The binder covers a surface of DNA damage-inducible protein I where a helix bearing both hydrophobic and acidic side chains meets neighbouring strands, loops and a short helical turn near the N terminus. The binder is an 89-residue miniprotein that reaches this surface with its first and third helices and its N-terminal loop. All structures and outcomes described here are model predictions rather than experimental measurements.

Target sequence: MFVELIYDKRNFAGLPGARETILNELTKRMQRIFPEAEVRVKPMMTLPAINTDASKHEKELISRTVQEMFEEADMWLTEE

Starting binder: SNYKFKSPEERYLILSSIKLVHYAVFAIAGLEGKSREERKRVLRRMRREYRRVISEVEASKGALSEEAKRGGLEALKEALRYIEELLAQ

Backbone model:
Amino acid sequence: MFVELIYDKRNFAGLPGARETILNELTKRMQRIFPEAEVRVKPMMTLPAINTDASKHEKELISRTVQEMFEEADMWLTEE
Amino acid sequence: SNYKFKSPEERYLILSSIKLVHYAVFAIAGLEGKSREERKRVLRRMRREYRRVISEVEASKGALSEEAKRGGLEALKEALRYIEELLAQ
């Protein structure tokens, strides 16, 4: 199984290290649901998307996981 | 994971934009199985939230670098257009 998150890099303009930060957090969250998944991130100038060979049911879980990750961005993107 | 925002306004604007762009696309997918009325109600609420945050980013002065402001607005406006297209269906 592979999971590739396309994220909108325009949202992270001026934030150094965004790709690695997103990859690290997504990898942690994906390991909890699919420990064998190969996780990738791809910055693009487009709306976010998930590329995966996962089944429809598995992709629904992946999509909810990504949604939760970004709802919690203040927990993993920043240090306060 | 170590980005330090220069001000509370910068933090609010950037996090709000990221949450809206990356949350909404996947939250819309989660509306599958909801009634047409429920989906439209959620989409209208999202449209209102996007318009509000876009307005706040546009009105900001000095809180964001020009690069962050331009990039954030581009992403927000493309996501808003997607929401508006779904509402027009």
């Amino acid at each position: 199984m592979f999971v590739e998150l396309i994220y909108d890099k325009r949202n992270f303009a001026g934030l150094p290290g965004a790709r690695e930060t997103i990859l690290n957090e997504l990898t942690k969250r994906m390991q909890r649901i699919f420990p064998e998944a190969e996780v990738r991130v791809k910055p693009m100038m487009t709306l976010p998307a998930i590329n995966t060979d996962a089944s429809k049911h598995e992709k629904e879980l992946i999509s909810r996981t990504v949604q939760e990750m970004f709802e919690e961005a203040d927990m993993w993107l920043t240090e306060e | 994971s170590n980005y330090k925002f220069k001000s509370p306004e910068e933090r609010y604007l950037i996090l709000s934009s990221i949450k809206l762009v990356h949350y909404a696309v996947f939250a819309i997918a989660g509306l599958e199985g909801k009634s047409r009325e429920e989906r439209k109600r959620v989409l209208r609420r999202m449209r209102r939230e996007y318009r509000r945050v876009i307005s706040e980013v546009e009105a900001s002065k000095g809180a964001l670098s020009e690069e962050a402001k331009r990039g954030g607005l581009e992403a927000l406006k493309e996501a808003l257009r997607y929401i508006e297209e779904l509402l027009a269906q």

Each variant is made from, and compared with, the best design so far, called the template. All mutations are in the binder.

The first variant combines isoleucine 18 to threonine and tyrosine 23 to phenylalanine in helix 1 with glutamate 78 to valine in helix 3, and it scores far below the template. Thr18 hydrogen bonds to target Asn11 but gives up the isoleucine's contact with target Phe70. Phe23 lacks the hydroxyl that bonded to target Glu71, and Val78 cannot keep the salt bridge to target Arg10. Any of these losses may contribute.

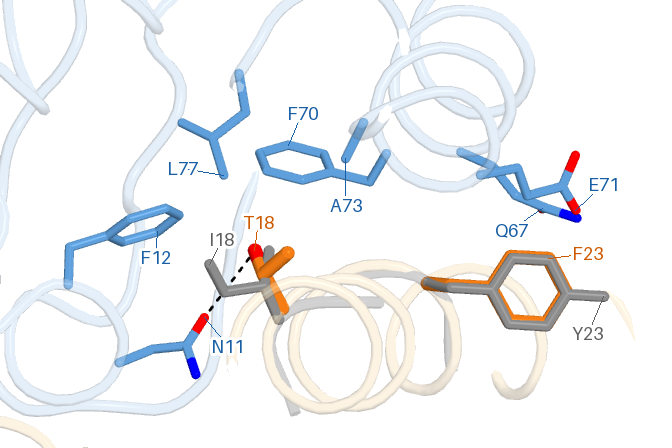
Isoleucine 18 to threonine and tyrosine 23 to phenylalanine near target Asn11, Phe70 and Glu71, with old side chains in gray, new ones in orange and target residues in blue. Only one of the repeated predictions is pictured each time, with dashes for its possible hydrogen bonds; some don't hold up in repeat predictions, and the text doesn't count them.

Arginine 11 to asparagine, in helix 1, is predicted to be harmless. A salt bridge to target Glu80 gives way to a glancing contact with target Thr78, suggesting that the bridge adds little. The template keeps its arginine.

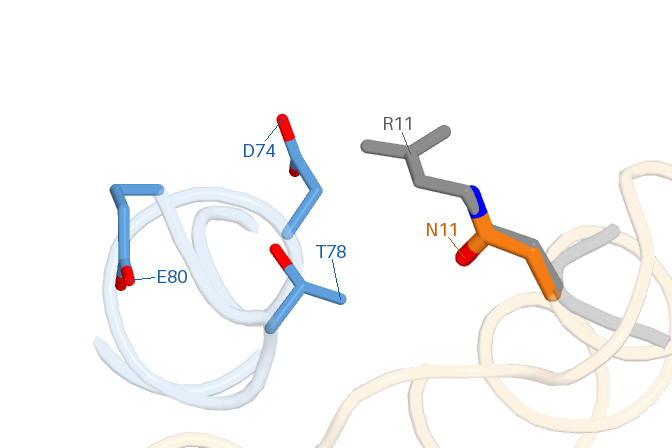
Arginine 11 to asparagine, with target Asp74, Thr78 and Glu80.

With tyrosine 3 to leucine, valine 25 to methionine and alanine 75 to arginine, computed binding goes down sharply. In the N-terminal loop, Leu3 leaves target Pro16, and its backbone hydrogen bond moves from target Glu79 to Leu77. Met25 in helix 1 reaches target Leu47, and Arg75 in helix 3 bonds to target Asn11. However, binder His22 loses its hydrogen bond to the backbone of target Asp8, so the larger side chains may displace their neighbours.

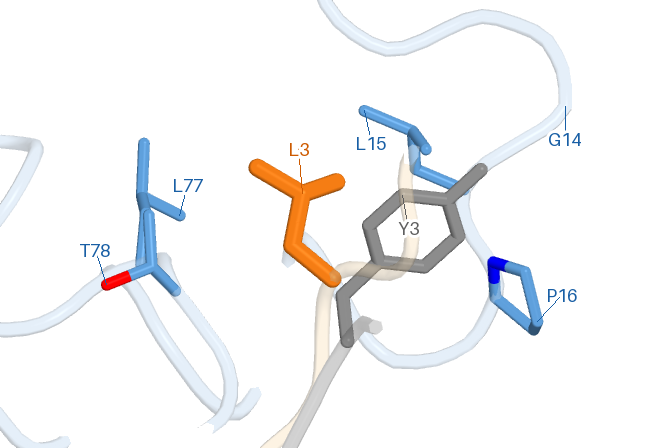
Tyrosine 3 to leucine, beside target Leu15, Pro16 and Leu77.

A variant carrying phenylalanine 5 to glutamine, isoleucine 14 to tyrosine and valine 21 to leucine is expected to be a weaker binder. Gln5 no longer rests against target Thr78, and binder Tyr3 loses its backbone bond to target Glu79. In helix 1, Tyr14 gains a hydrogen bond to the backbone of target Ala13, while Leu21 trades target Asn11 for Asp8. The individual effects cannot be separated.

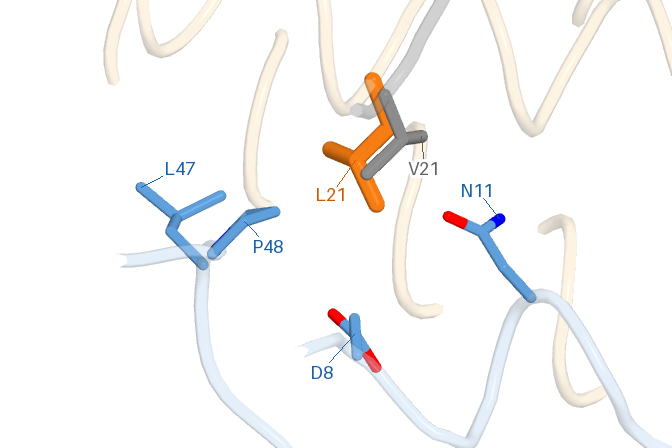
Valine 21 to leucine, among target Asp8, Asn11, Leu47 and Pro48.

Lysine 19 to arginine, in helix 1, leaves computed binding about level and is not kept. The side chain still lies against target Glu71 but drops the salt bridge to target Asp74. Retaining a positive charge near these acids may be enough.

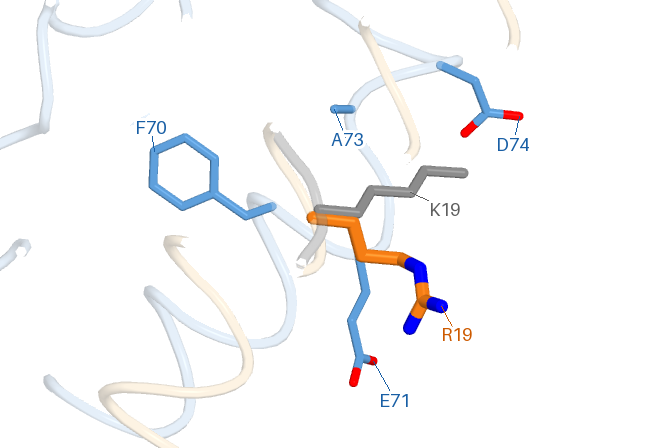
Lysine 19 to arginine, facing target Glu71 and Asp74.

Histidine 22 to valine, also in helix 1, is predicted to be harmful. The histidine nestles among target Tyr7, Asp8, Asn11, Phe12, Pro48 and Phe70, hydrogen bonding to Asn11 and the Asp8 backbone. Valine reaches only Phe70 and probably leaves the pocket underfilled, with its polar groups unpaired.

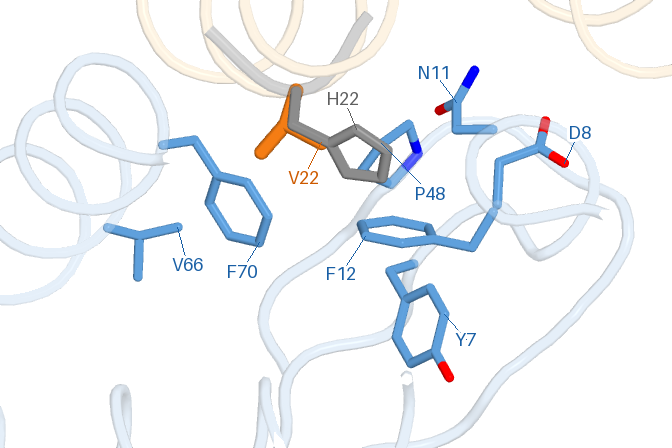
Histidine 22 to valine, surrounded by target Asp8, Asn11, Pro48 and Phe70.

The combination of leucine 15 to phenylalanine, phenylalanine 26 to tyrosine and glutamate 32 to aspartate is predicted to bind more weakly. In helix 1, Phe26 occupies a hydrophobic patch formed by target Leu5, Pro48, Ala49, Ile50 and Val66, whereas Tyr26 only grazes target Gln67. Phe15 adds a contact with target Leu77, and loop position 32 has no lasting contact before or after. The cost of burying a hydroxyl is a plausible cause, although this variant does not isolate it.

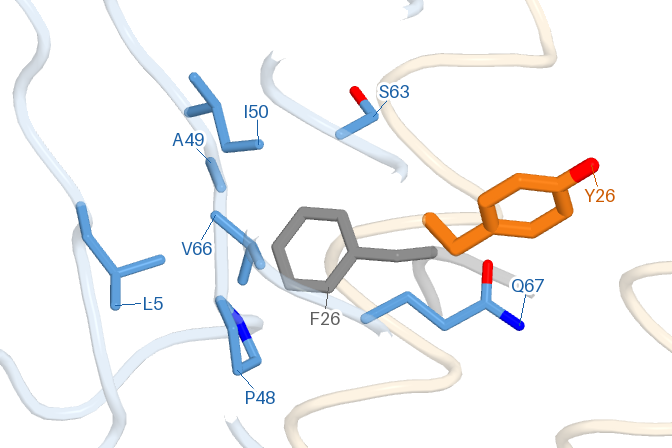
Phenylalanine 26 to tyrosine, with target Leu5, Ile50, Val66 and Gln67.

Valine 25 to proline scores above the template and replaces it. Either residue sits against target Pro48, but binder Val21 now meets target Asp8 and binder Ala75 meets target Arg10. Proline usually disrupts helices; here its constrained backbone may adjust how helix 1 sits on the target.

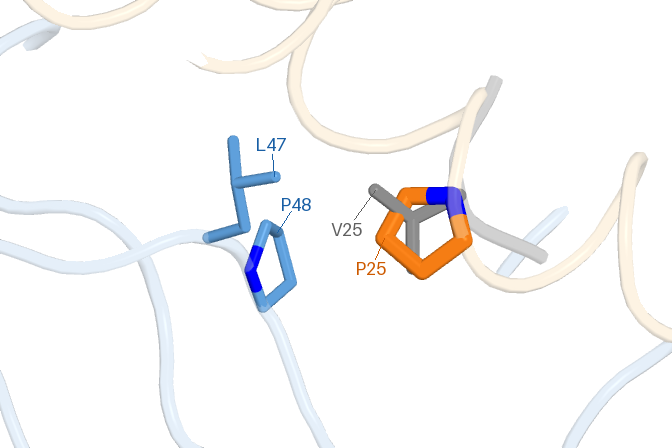
Valine 25 to proline, next to target Leu47 and Pro48.

On the Pro25 template, phenylalanine 5 to valine makes little predicted difference and is set aside. The loop residue still touches target Thr78 and adds a backbone hydrogen bond to target Glu79. The contacts recently gained by binder Val21 and Ala75 disappear, perhaps offsetting that bond.

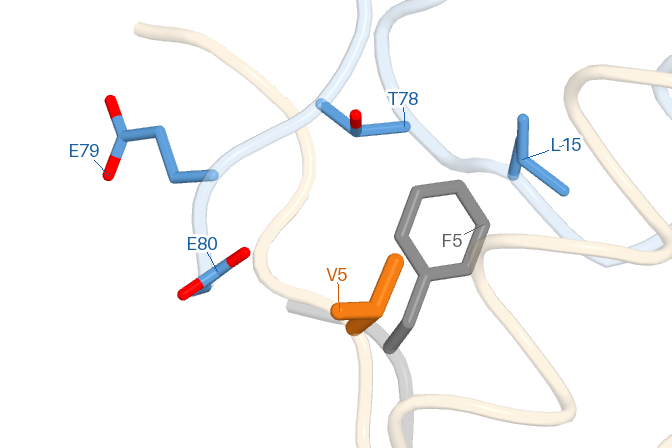
Phenylalanine 5 to valine, alongside target Thr78 and Glu79.

Computed binding goes down with glutamate 67 to phenylalanine in helix 3. Both side chains lie against target Ala13, so the contacts do not explain the decline.

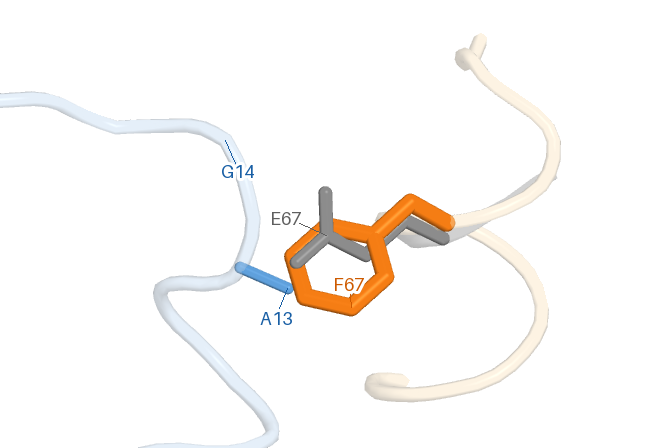
Glutamate 67 to phenylalanine, near target Ala13 and Gly14.

The histidine 22 to tyrosine variant is predicted to bind much more weakly. Tyrosine preserves the bond to the backbone of target Asp8 but no longer fits closely against Asp8 or Asn11. Binder Val21, Tyr23 and Phe26 also lose contact with target Asp8, Gln67 and Pro48, respectively. The larger ring appears to crowd the pocket and shift helix 1.

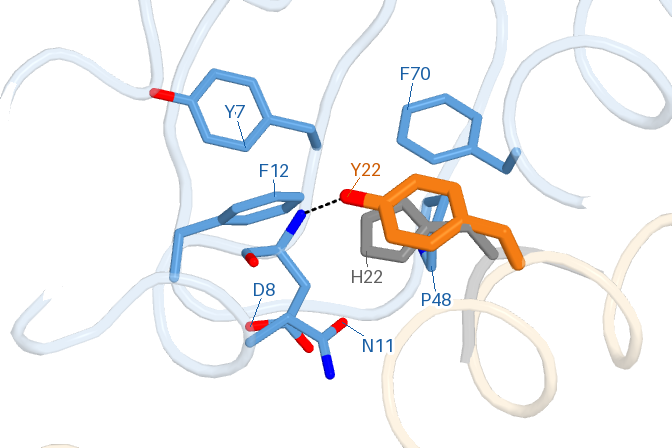
Histidine 22 to tyrosine, among target Tyr7, Asp8, Asn11 and Phe70.

Glutamate 78 to histidine scores about the same as the template, which stays unchanged. A hydrogen bond replaces the salt bridge to target Arg10, and the ring touches target Thr46 as well as Leu47. A polar partner for Arg10 seems sufficient at this position.

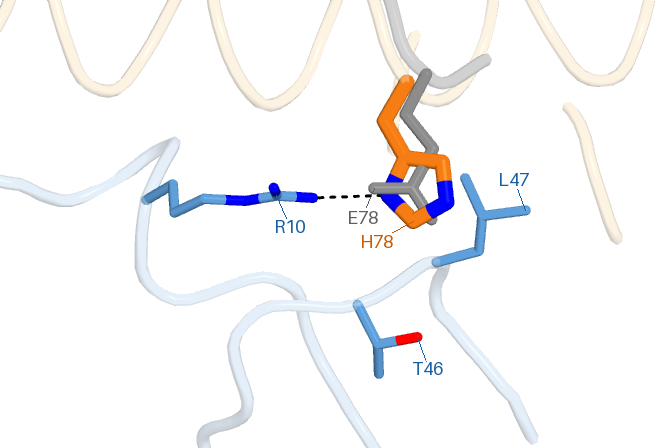
Glutamate 78 to histidine, with target Arg10, Thr46 and Leu47.

Tyrosine 23 to valine is predicted to be helpful and joins Pro25 in the template. The tyrosine, which by this stage contacts only target Gln67, gives way to a side chain touching target Gln67, Phe70 and Glu71. Binder Lys19 also reaches target Ala73. A compact residue may let helix 1 settle closer to the target helix.

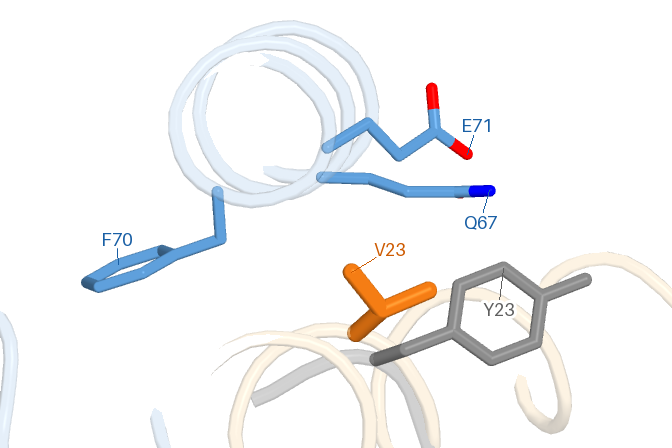
Tyrosine 23 to valine, opposite target Gln67, Phe70 and Glu71.

Changing valine 21 to isoleucine is expected to give a weaker binder. Isoleucine keeps target Asn11 and Pro48 and adds Asp8 and Leu47, while binder Ala79 replaces binder Tyr82 against Leu47. More contact is not necessarily a better fit, and the extra bulk may disturb how the two binder helices share this surface.

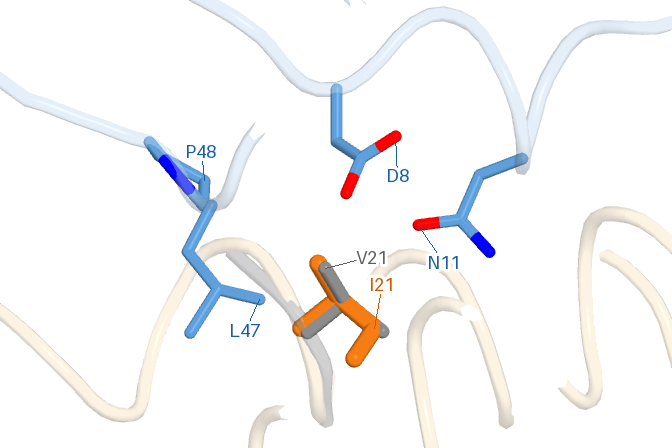
Valine 21 to isoleucine, beside target Asp8, Asn11, Leu47 and Pro48.

Together, asparagine 2 to aspartate, glycine 71 to serine and glutamate 74 to arginine are predicted to be harmless, and none is carried forward. Asp2 in the loop places a negative charge near target Glu79. In helix 3, Ser71 gains contact with target Arg10 as Arg74 largely withdraws from it. These effects may be small or may cancel.

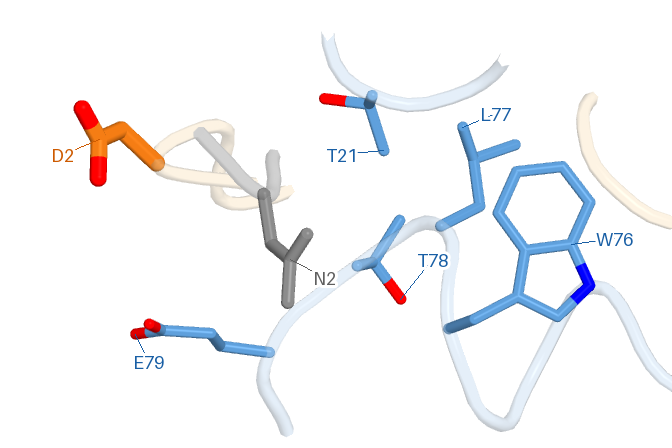
Asparagine 2 to aspartate, near target Thr21, Thr78 and Glu79.

With histidine 22 to glutamine, alanine 27 to lysine and glycine 71 to glutamate, computed binding goes up, and all three enter the template. Gln22 keeps the hydrogen bond to the backbone of target Asp8, bonds to target Asn11, and still touches target Pro48 and Phe70. Binder Glu71 lies against target Arg10, a complementary charge, while Lys27 in helix 1 only brushes target Gln67, as alanine did. The gain cannot be assigned to any one mutation.

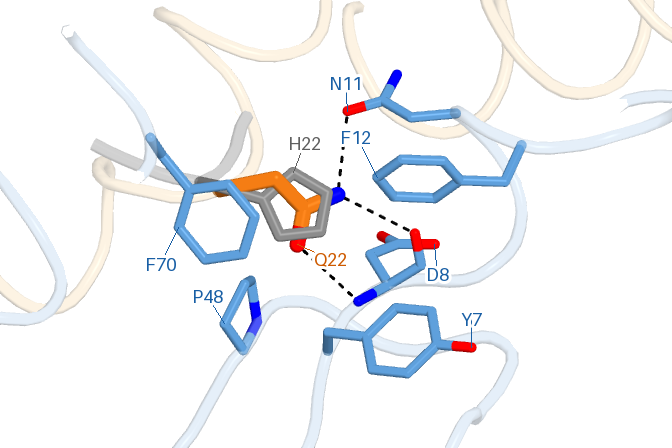
Histidine 22 to glutamine, with target Asp8, Asn11, Pro48 and Phe70.

This variant is the best overall. It differs from the start by Gln22, Val23, Pro25, Lys27 and Glu71, and it is predicted to bind far more tightly, with a confidently modelled interface.

Final binder: SNYKFKSPEERYLILSSIKLVQVAPFKIAGLEGKSREERKRVLRRMRREYRRVISEVEASKGALSEEAKREGLEALKEALRYIEELLAQ

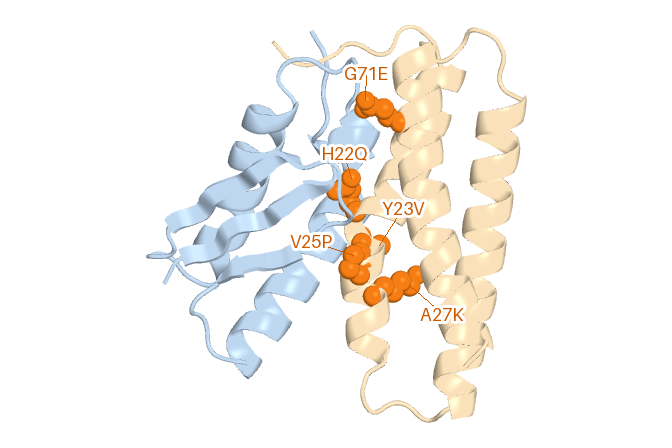
The final complex, with the target in pale blue, the binder in pale orange and side chains that differ from the start as orange spheres.

The predictions favor an interface carried by binder helix 1. Position 22 suits a medium-sized polar side chain, glutamine or histidine, that can hydrogen bond to the backbone of target Asp8 and to Asn11. Hydrophobic residues surround it: binder Leu15 against target Ala73, Ile18 against target Phe12 and Phe70, and Phe26 on the patch around target Ile50 and Val66. Compact side chains fare best nearby, with valine at 21 and 23 and proline at 25. Helix 3 supports this core with acidic or polar groups at 71, 74 and 78 facing target Arg10, whereas the salt bridges from binder positions 11 and 19 each appear dispensable.

The predictions disfavor valine or tyrosine at binder position 22, extra bulk at 21 and phenylalanine at 67. Threonine at 18 and tyrosine at 26 also look unfavorable, although that evidence comes only from combined mutations.